Fitting a minibinder to a nuclear transport factor 2 family protein

A binding site that mixes oily and charged side chains poses a chemical problem: a partner has to cover the nonpolar surface without stranding polar groups away from water. The site considered here, on a nuclear transport factor 2 family protein from Flavobacteriaceae, had aromatic and aliphatic residues interspersed with aspartates and arginines. All complexes described were computer models, and every binding outcome was a prediction drawn from them, not a measurement.

Target sequence: MKRTLLLLSVILIIMISCDQDNKIANRSSDLEVIKKLIDDSDKGWETKNLEVVLQGYSEDIDWTNAFGDRRHGKEELRGLLDTIFGLDFVMAGKNNYQKPDITFPSKEIALARSINVRTGQKWPDGSPMDDRIINHLRVYKLIDGNWVCINHMISQAHNKLRD

Starting binder sequence: SNEEAEELIEKLKEYKENSDLDDEDDELIENIIEGAEEIYKEGENDIDLVVEAFKKAEELADSVDEDDEDFREALKKIMNLLHRKLLNF

The two are predicted to dock like this:
């Protein structure tokens, strides 16, 4: 009896460990795909390439900027981004991307949080602009074997005191 | 601030009334004033409206006589206020 319980316990530990290894390997592949999708989106912004920015979104993408402006679908978003990419004062400066924090609430849903610190911008009057901390939340869904961004929310941190 | 925007709007109105603008510039400044009033007096938050007002202010600032530095400065200040509403990424 004691040897039988020990054998079952060892078998259970091995099964749990094997399942954990498969789970880690699957997430490692998904992590690299989502990191590449974020990197491609960021490069699209840097190069003012609308199609590269949009290719990672679903057709019915729900997009929200730091001022609460909302766009539904790629075509509405394309119109806005085309306008923004033409604004040299807005597009100027340097992007400083931090490593994204990616979690998987399910096998088909990923949440990606990332920060871009924008530096070296100037106001239209030529005075220097403070560094801007831009937070991104992207929601990815696995659709027909492809990770696709279905919701993207942007917020800008403001200076305030913290505990 | 809204108070700063209202002061700048009044400066633009005075310039329009006291200057011999051609038809294109007169239409630009009228559209800038109208857009700024919708944004800062009536509280409109439409980014397309902000972009339109910004682009028109930029176009007018490029066409204004270089000797009229007070007016160019007022245009650049209204552009700064509009730019704050365009920081969305």
């Amino acid at each position: 009896m004691k040897r039988t319980l020990l054998l079952l316990s060892v078998i259970l530990i091995i099964m749990i460990s094997c399942d954990q290894d498969n789970k880690i390997a699957n997430r490692s592949s998904d992590l690299e795909v989502i990191k590449k999708l974020i990197d491609d989106s960021d490069k699209g912004w840097e190069t003012k390439n609308l199609e590269v920015v949009l290719q990672g979104y679903s057709e019915d993408i729900d997009w929200t900027n730091a001022f609460g402006d909302r766009r539904h679908g790629k075509e509405e978003l394309r119109g806005l981004l085309d306008t923004i990419f033409g604004l040299d004062f807005v597009m100027a400066g340097k992007n400083n991307y931090q490593k994204p924090d990616i979690t998987f609430p399910s096998k088909e849903i990923a949440l990606a949080r990332s920060i871009n610190v924008r530096t070296g911008q100037k106001w239209p009057d030529g005075s220097p602009m403070d560094d801007r901390i831009i937070n991104h939340l992207r929601v990815y869904k696995l659709i027909d074997g492809n990770w696709v961004c279905i919701n993207h929310m942007i917020s800008q941190a403001h200076n305030k005191l913290r505990d | 601030s809204n108070e700063e925007a209202e002061e700048l709007i009044e400066k633009l109105k005075e310039y329009k009334e006291n200057s011999d603008l051609d038809d294109e510039d007169d239409e630009l400044i009228e559209n800038i004033i109208e857009g700024a009033e919708e944004i800062y007096k009536e509280g409109e938050n439409d980014i397309d409206l902000v972009v339109e007002a910004f682009k028109k202010a930029e176009e007018l600032a490029d066409s204004v006589d270089e000797d009229d530095e007070d007016f160019r400065e007022a245009l650049k200040k209204i552009m700064n206020l509009l730019h704050r509403k365009l920081l969305n990424f």

The 89-residue binder met the target through its third helix (positions 47 to 55), its fourth helix (76 to 86) and a short tail (87 to 89). A script chose the substitutions, which always refer to the binder. Each mutant was built from and compared with the working design, the best found up to that point.

The first mutant combined K55R, L86M and L87Y. Binder K55 had rested against target L87, binder L86 against target V90, and binder L87 against target W123, M129 and R132. Predicted binding was much weaker. No reliable complex emerged, so the cause could not be traced, although tyrosine may have been too bulky for the leucine's place.

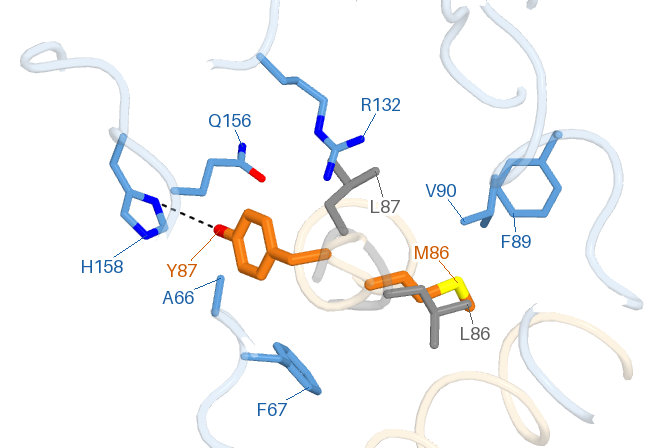
L87Y and L86M near target F67, V90 and R132, with old side chains gray, new ones orange and target residues blue. These views use one predicted model apiece and draw its polar contacts as dashes; the discussion ignores those that don't recur across predictions.

The next mutant carried N80Y, H83W and N88W. N80 had hydrogen-bonded to target D125, H83 to the backbone of target F89, and N88 had touched target N65 and F67. This mutant was predicted to bind more weakly, and its placement was uncertain. Three larger aromatic side chains could have crowded the interface.

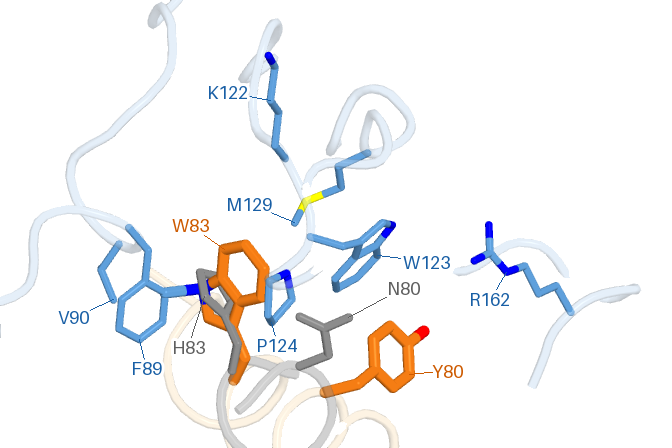
H83W and N80Y with target F89, W123 and P124.

I47F, H83Y and R84K were tried together. I47 had touched target D69 and L80, H83 had lain against target F89, W123 and P124, and R84 against W123. The set was predicted to be harmless, but no improvement. The phenylalanine added target F67 and I84, the tyrosine added M129 and a hydrogen bond to the K122 backbone, and the lysine stayed on W123. Losses elsewhere, including binder L86's contact with target V90, may have cancelled these gains.

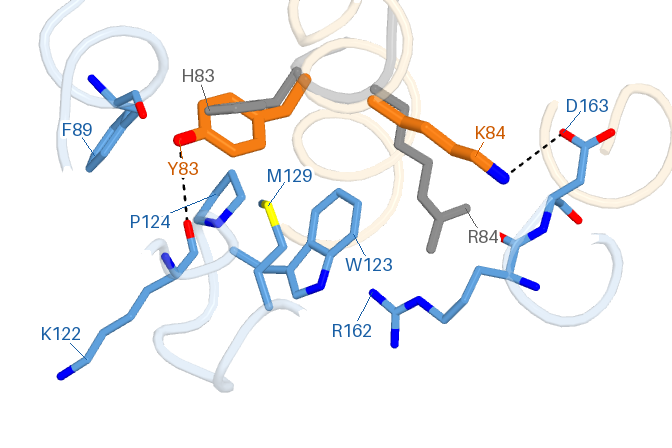
H83Y and R84K with target F89, K122, W123 and M129.

I47M and L87Q replaced the isoleucine beside target D69 and L80 and the leucine beside target W123, M129 and R132. The predicted effect was negative. The model gave no dependable arrangement, but a polar amide would plausibly make a poorer neighbor for tryptophan and methionine than leucine had.

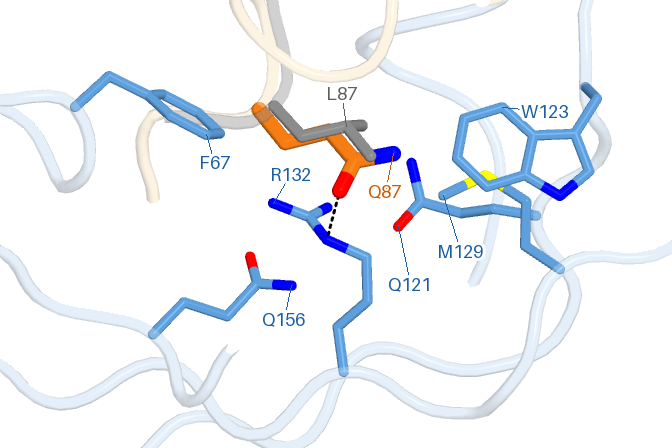
L87Q with target W123, M129 and R132.

V51W, M79Y and L87W enlarged side chains that had touched target T83 and L87, target P124, and the surface around target W123, respectively. They were predicted to diminish binding greatly. The binder could not be placed with confidence, perhaps because the added rings had too little room.

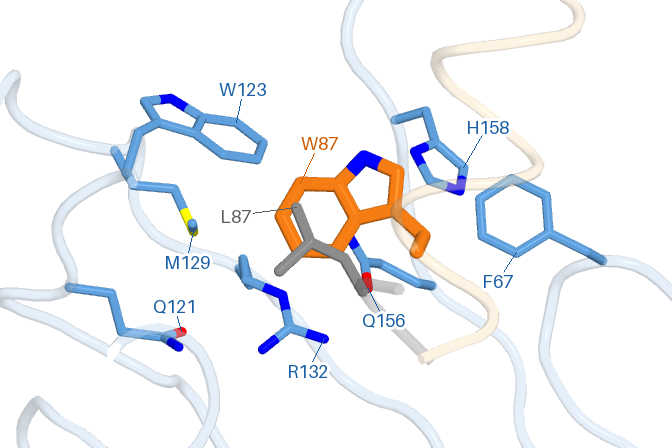
L87W with target F67, W123, M129 and R132.

Another mutant combined I29L, K76Y and H83F. I29, in the second helix, had no lasting target contact, K76 had touched target D125, and H83 had hydrogen-bonded to the target F89 backbone. It was predicted to bind more tightly and became the working design. L29 remained off the interface, Y76 lay against target P124 and D125, and F83 met target F89, V90, W123, P124 and M129. Broader nonpolar coverage probably outweighed the loss of backbone hydrogen bonds from binder positions 80 and 83, though no single substitution could be credited.

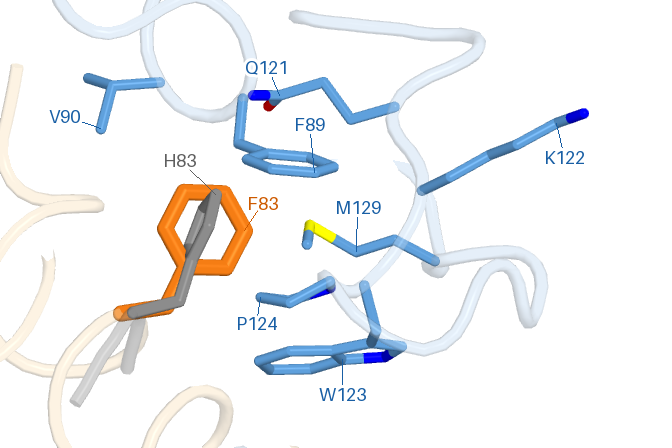
H83F with target F89, V90, W123, P124 and M129.

N80L and F89L followed. N80 had touched target W123 and hydrogen-bonded to D125, while binder F89 had sat among target W45, W63, N65, L80 and I84. Predicted binding was weaker. Binder L80 kept only W123, and L89 lay against target F67, I84 and V90, away from both tryptophans of its former pocket. New hydrogen bonds from binder Y76 and L87 apparently did not compensate.

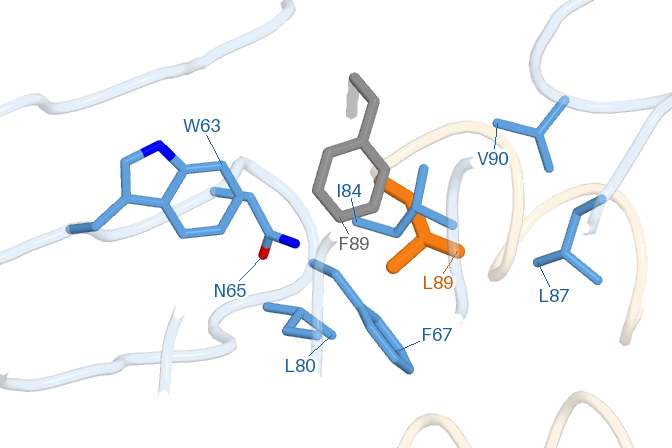
F89L with target W63, F67, I84 and V90.

The next substitutions were K55H, L87K and F89M. K55 had only grazed target L87, binder L87 had contacted target W123, M129 and R132, and binder F89 had occupied the pocket by target W45. The combination was predicted to be harmful. H55 made only glancing contact, K87 kept the leucine's partners but brought a positive charge close to R132, and M89 retained only target I84. Repulsion and an underfilled pocket were both plausible causes.

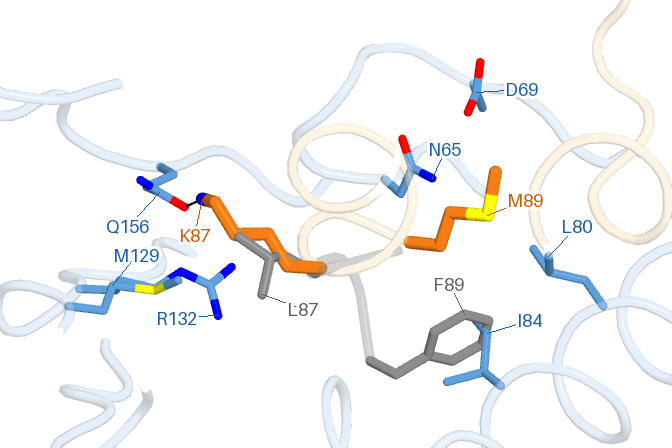
F89M and L87K with target I84, M129 and R132, the old binder laid onto the new pose.

E58V, L86N and F89W altered a glutamate that brushed target F89, the leucine against target V90, and the phenylalanine by target W45 and W63. The predicted effect was strongly negative, with no trustworthy complex to inspect. Asparagine may have suited the oily V90 poorly, or tryptophan may not have fitted the pocket.

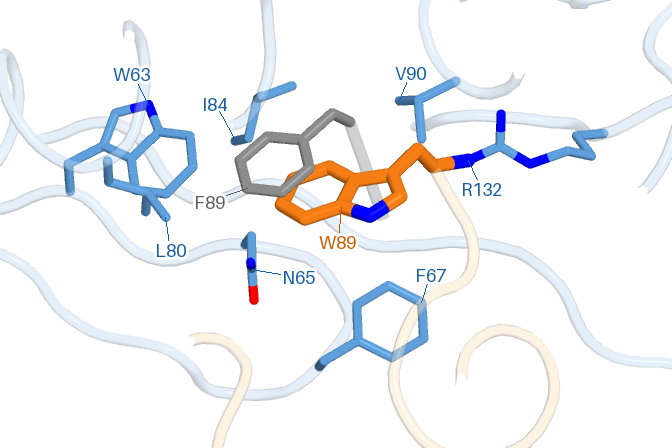
F89W with target W63, N65, L80 and I84.

V51F and E58L both fell in the third helix, where V51 had touched target T83 and L87 and E58 had skimmed target F89. The pair was predicted to diminish binding. F51 kept the valine's partners, and L58 made fuller contact with target F89. These contacts did not explain the decline.

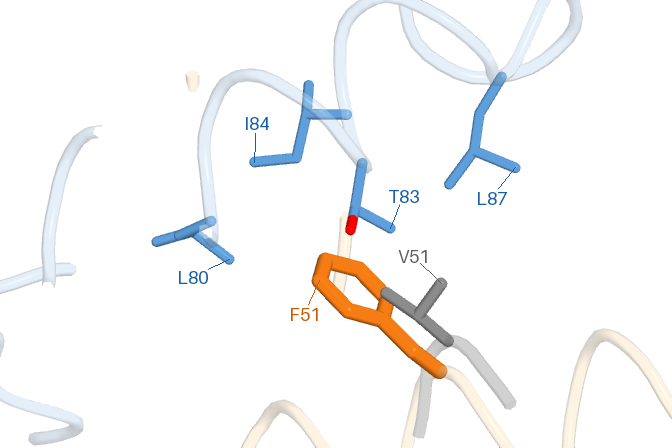
V51F with target T83, I84 and L87.

Y76N, N80V and L87W came next. Y76 had covered target P124 and D125, N80 had bonded to D125, and binder L87 had adjoined target W123, M129 and R132. The mutant was predicted to bind far more weakly. N76 made no lasting contact, V80 touched only P124, and W87 exchanged W123 for target Q156 and H158. Binder R84 also came near the like-charged target R162. A loosened hold on the target loop from W123 to D125 probably contributed.

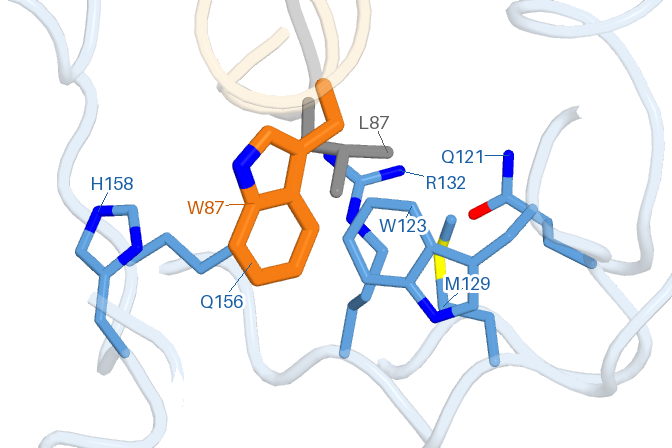
L87W with target W123, M129, R132, Q156 and H158.

N80S, R84L and F89K changed the asparagine bonded to target D125, the arginine against target W123, and the phenylalanine by target W45 and W63. Predicted binding was much stronger, and all three entered the working design. The binder shifted position. K89 formed a salt bridge with target D42, lay against W45 and H136, and bonded through its backbone to R118, although it also approached the positive R138. L84 met target F67, W123 and L161, S80 bonded to target R162, and binder N45 gained hydrogen bonds to target R70 and R71.

Lysine could offer a hydrocarbon stem to the rings and a charged tip to D42, a pairing unavailable to the other residues tried at position 89. That was a likely part of the gain, but it could not be separated from the other substitutions or the shift.

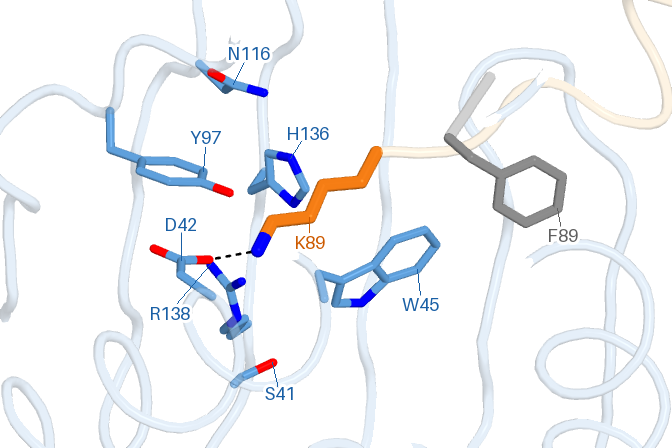
F89K with target D42, W45, H136 and R138.

L84F, L86W and L87I were then tested. Binder L84 had touched target F67, W123 and L161, L86 had touched target L87, F89 and V90, and binder L87 had lain by target F67 and R132. They were predicted to be very harmful. The binding geometry was unresolved, but these leucines may have fitted too closely to accept rings or altered branching.

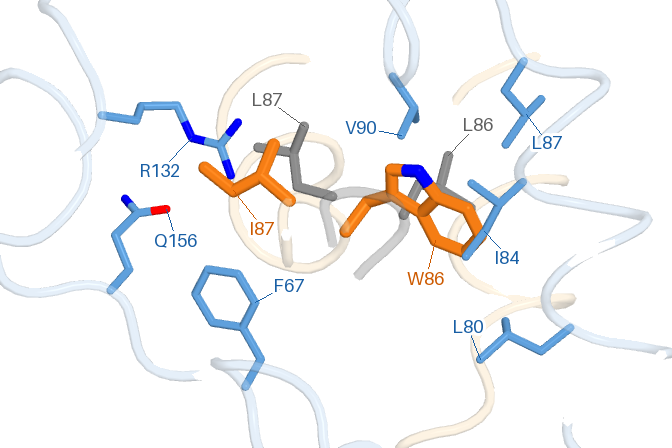
L87I and L86W with target F67, L87, V90 and R132.

I47V and F54Y involved the isoleucine against target L80 and T83 and the phenylalanine against target F89 and P124. The pair was predicted to boost binding and was carried forward. Both new residues kept the same partners. Elsewhere, binder S80 and L81 gained contact with target L161 as binder L84 lost it, and S80 also reached target P124. A subtle reseating may have helped, but the contacts gave no clear explanation.

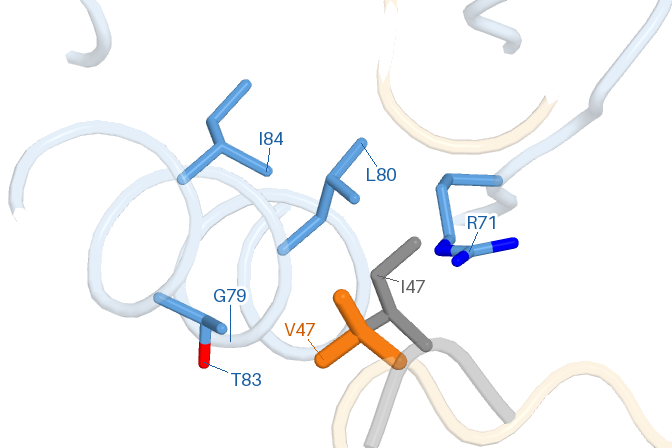
I47V with target L80, T83 and I84.

A further mutant carried D48N, F83M and K85R. D48 had grazed target T83, F83 had spanned the patch around target F89 and W123, and K85 had formed a salt bridge with target D69. Predicted binding was essentially unchanged, and the working design stood. N48 stayed marginal, M83 lost target V90 and W123, and R85 kept the salt bridge while adding a backbone hydrogen bond to target N65. Gain and loss may have balanced.

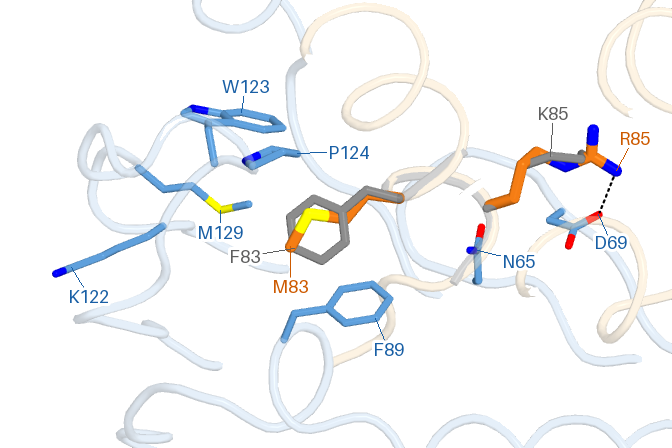
F83M and K85R with target N65, D69, F89 and W123.

Y54D, Y76L and L86F replaced both tyrosines flanking target P124 and the leucine against target I84, F89 and V90. The predicted effect was severely negative, and no credible complex was obtained. Aromatic rings often stack well on proline, so removing both could have been costly, especially with an aspartate placed beside nonpolar surface.

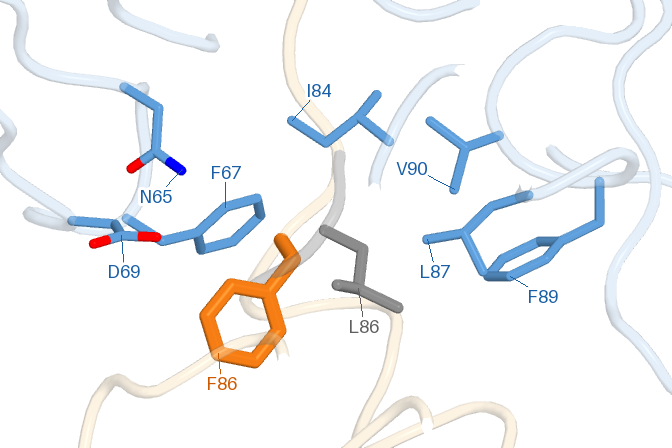
L86F with target I84, F89 and V90.

In the mutant with Y54G, L81K and L84M, the original side chains had touched target F89 and P124, target L161, and target F67 and W123, respectively. Predicted binding was far weaker. Without a settled model the reason remained uncertain, though glycine both removes the ring and tends to destabilize a helix.

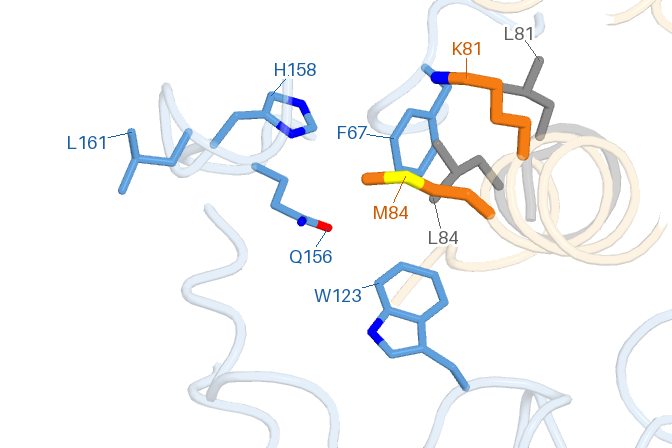
L84M and L81K with target F67, W123 and L161.

Y54L, Y76W and N88K again changed the tyrosines by target P124, along with an asparagine that had touched target W45 and W63 and bonded through its backbone to R132. This mutant was predicted to bind much more weakly and could not be positioned reliably. Like the other Y54 replacements, leucine lacked a ring, though either accompanying substitution could have been responsible.

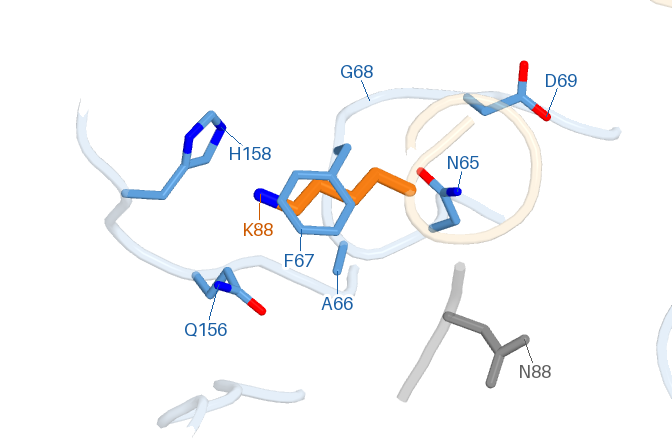
N88K with target N65, F67 and D69, the mutant laid onto the earlier design's pose.

The best design overall therefore carried I29L, I47V, F54Y, K76Y, N80S, H83F, R84L and F89K. It was predicted to bind much more tightly than the starting binder, with a confidently modeled interface.

Final binder sequence: SNEEAEELIEKLKEYKENSDLDDEDDELLENIIEGAEEIYKEGENDVDLVVEAYKKAEELADSVDEDDEDFREALYKIMSLLFLKLLNK

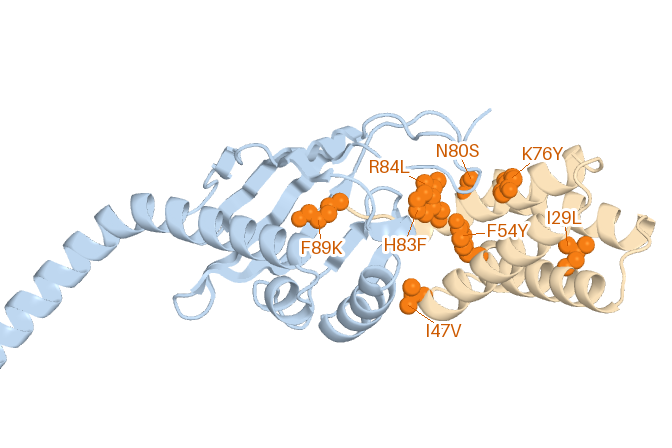
The whole final complex, with the target pale blue, the binder pale orange and side chains that differ from the start as orange spheres.

For this target, the predictions favored nonpolar coverage of the surface formed by its F89, V90, W123 and P124. Aromatic residues at binder positions 54 and 76 flanked the proline, and phenylalanine at 83 spanned the patch, although methionine was tolerated there in one combination. Leucines at binder 81, 84, 86 and 87 covered neighboring oily surface, with valines at 47 and 51 and a small serine at 80. The favored polar partners were lysine at binder 89 for target D42, lysine or arginine at 85 for target D69, and asparagines at 45 for target R70 and R71 and at 88 beside target W45 and W63.

The predictions disfavored mutants that removed the ring at binder 54, replaced Y76, enlarged V51, or exchanged the leucines at 86 and 87, including one that put a positive charge beside target R132. Because substitutions always came in groups, these preferences were better supported as combinations than as rules for single positions.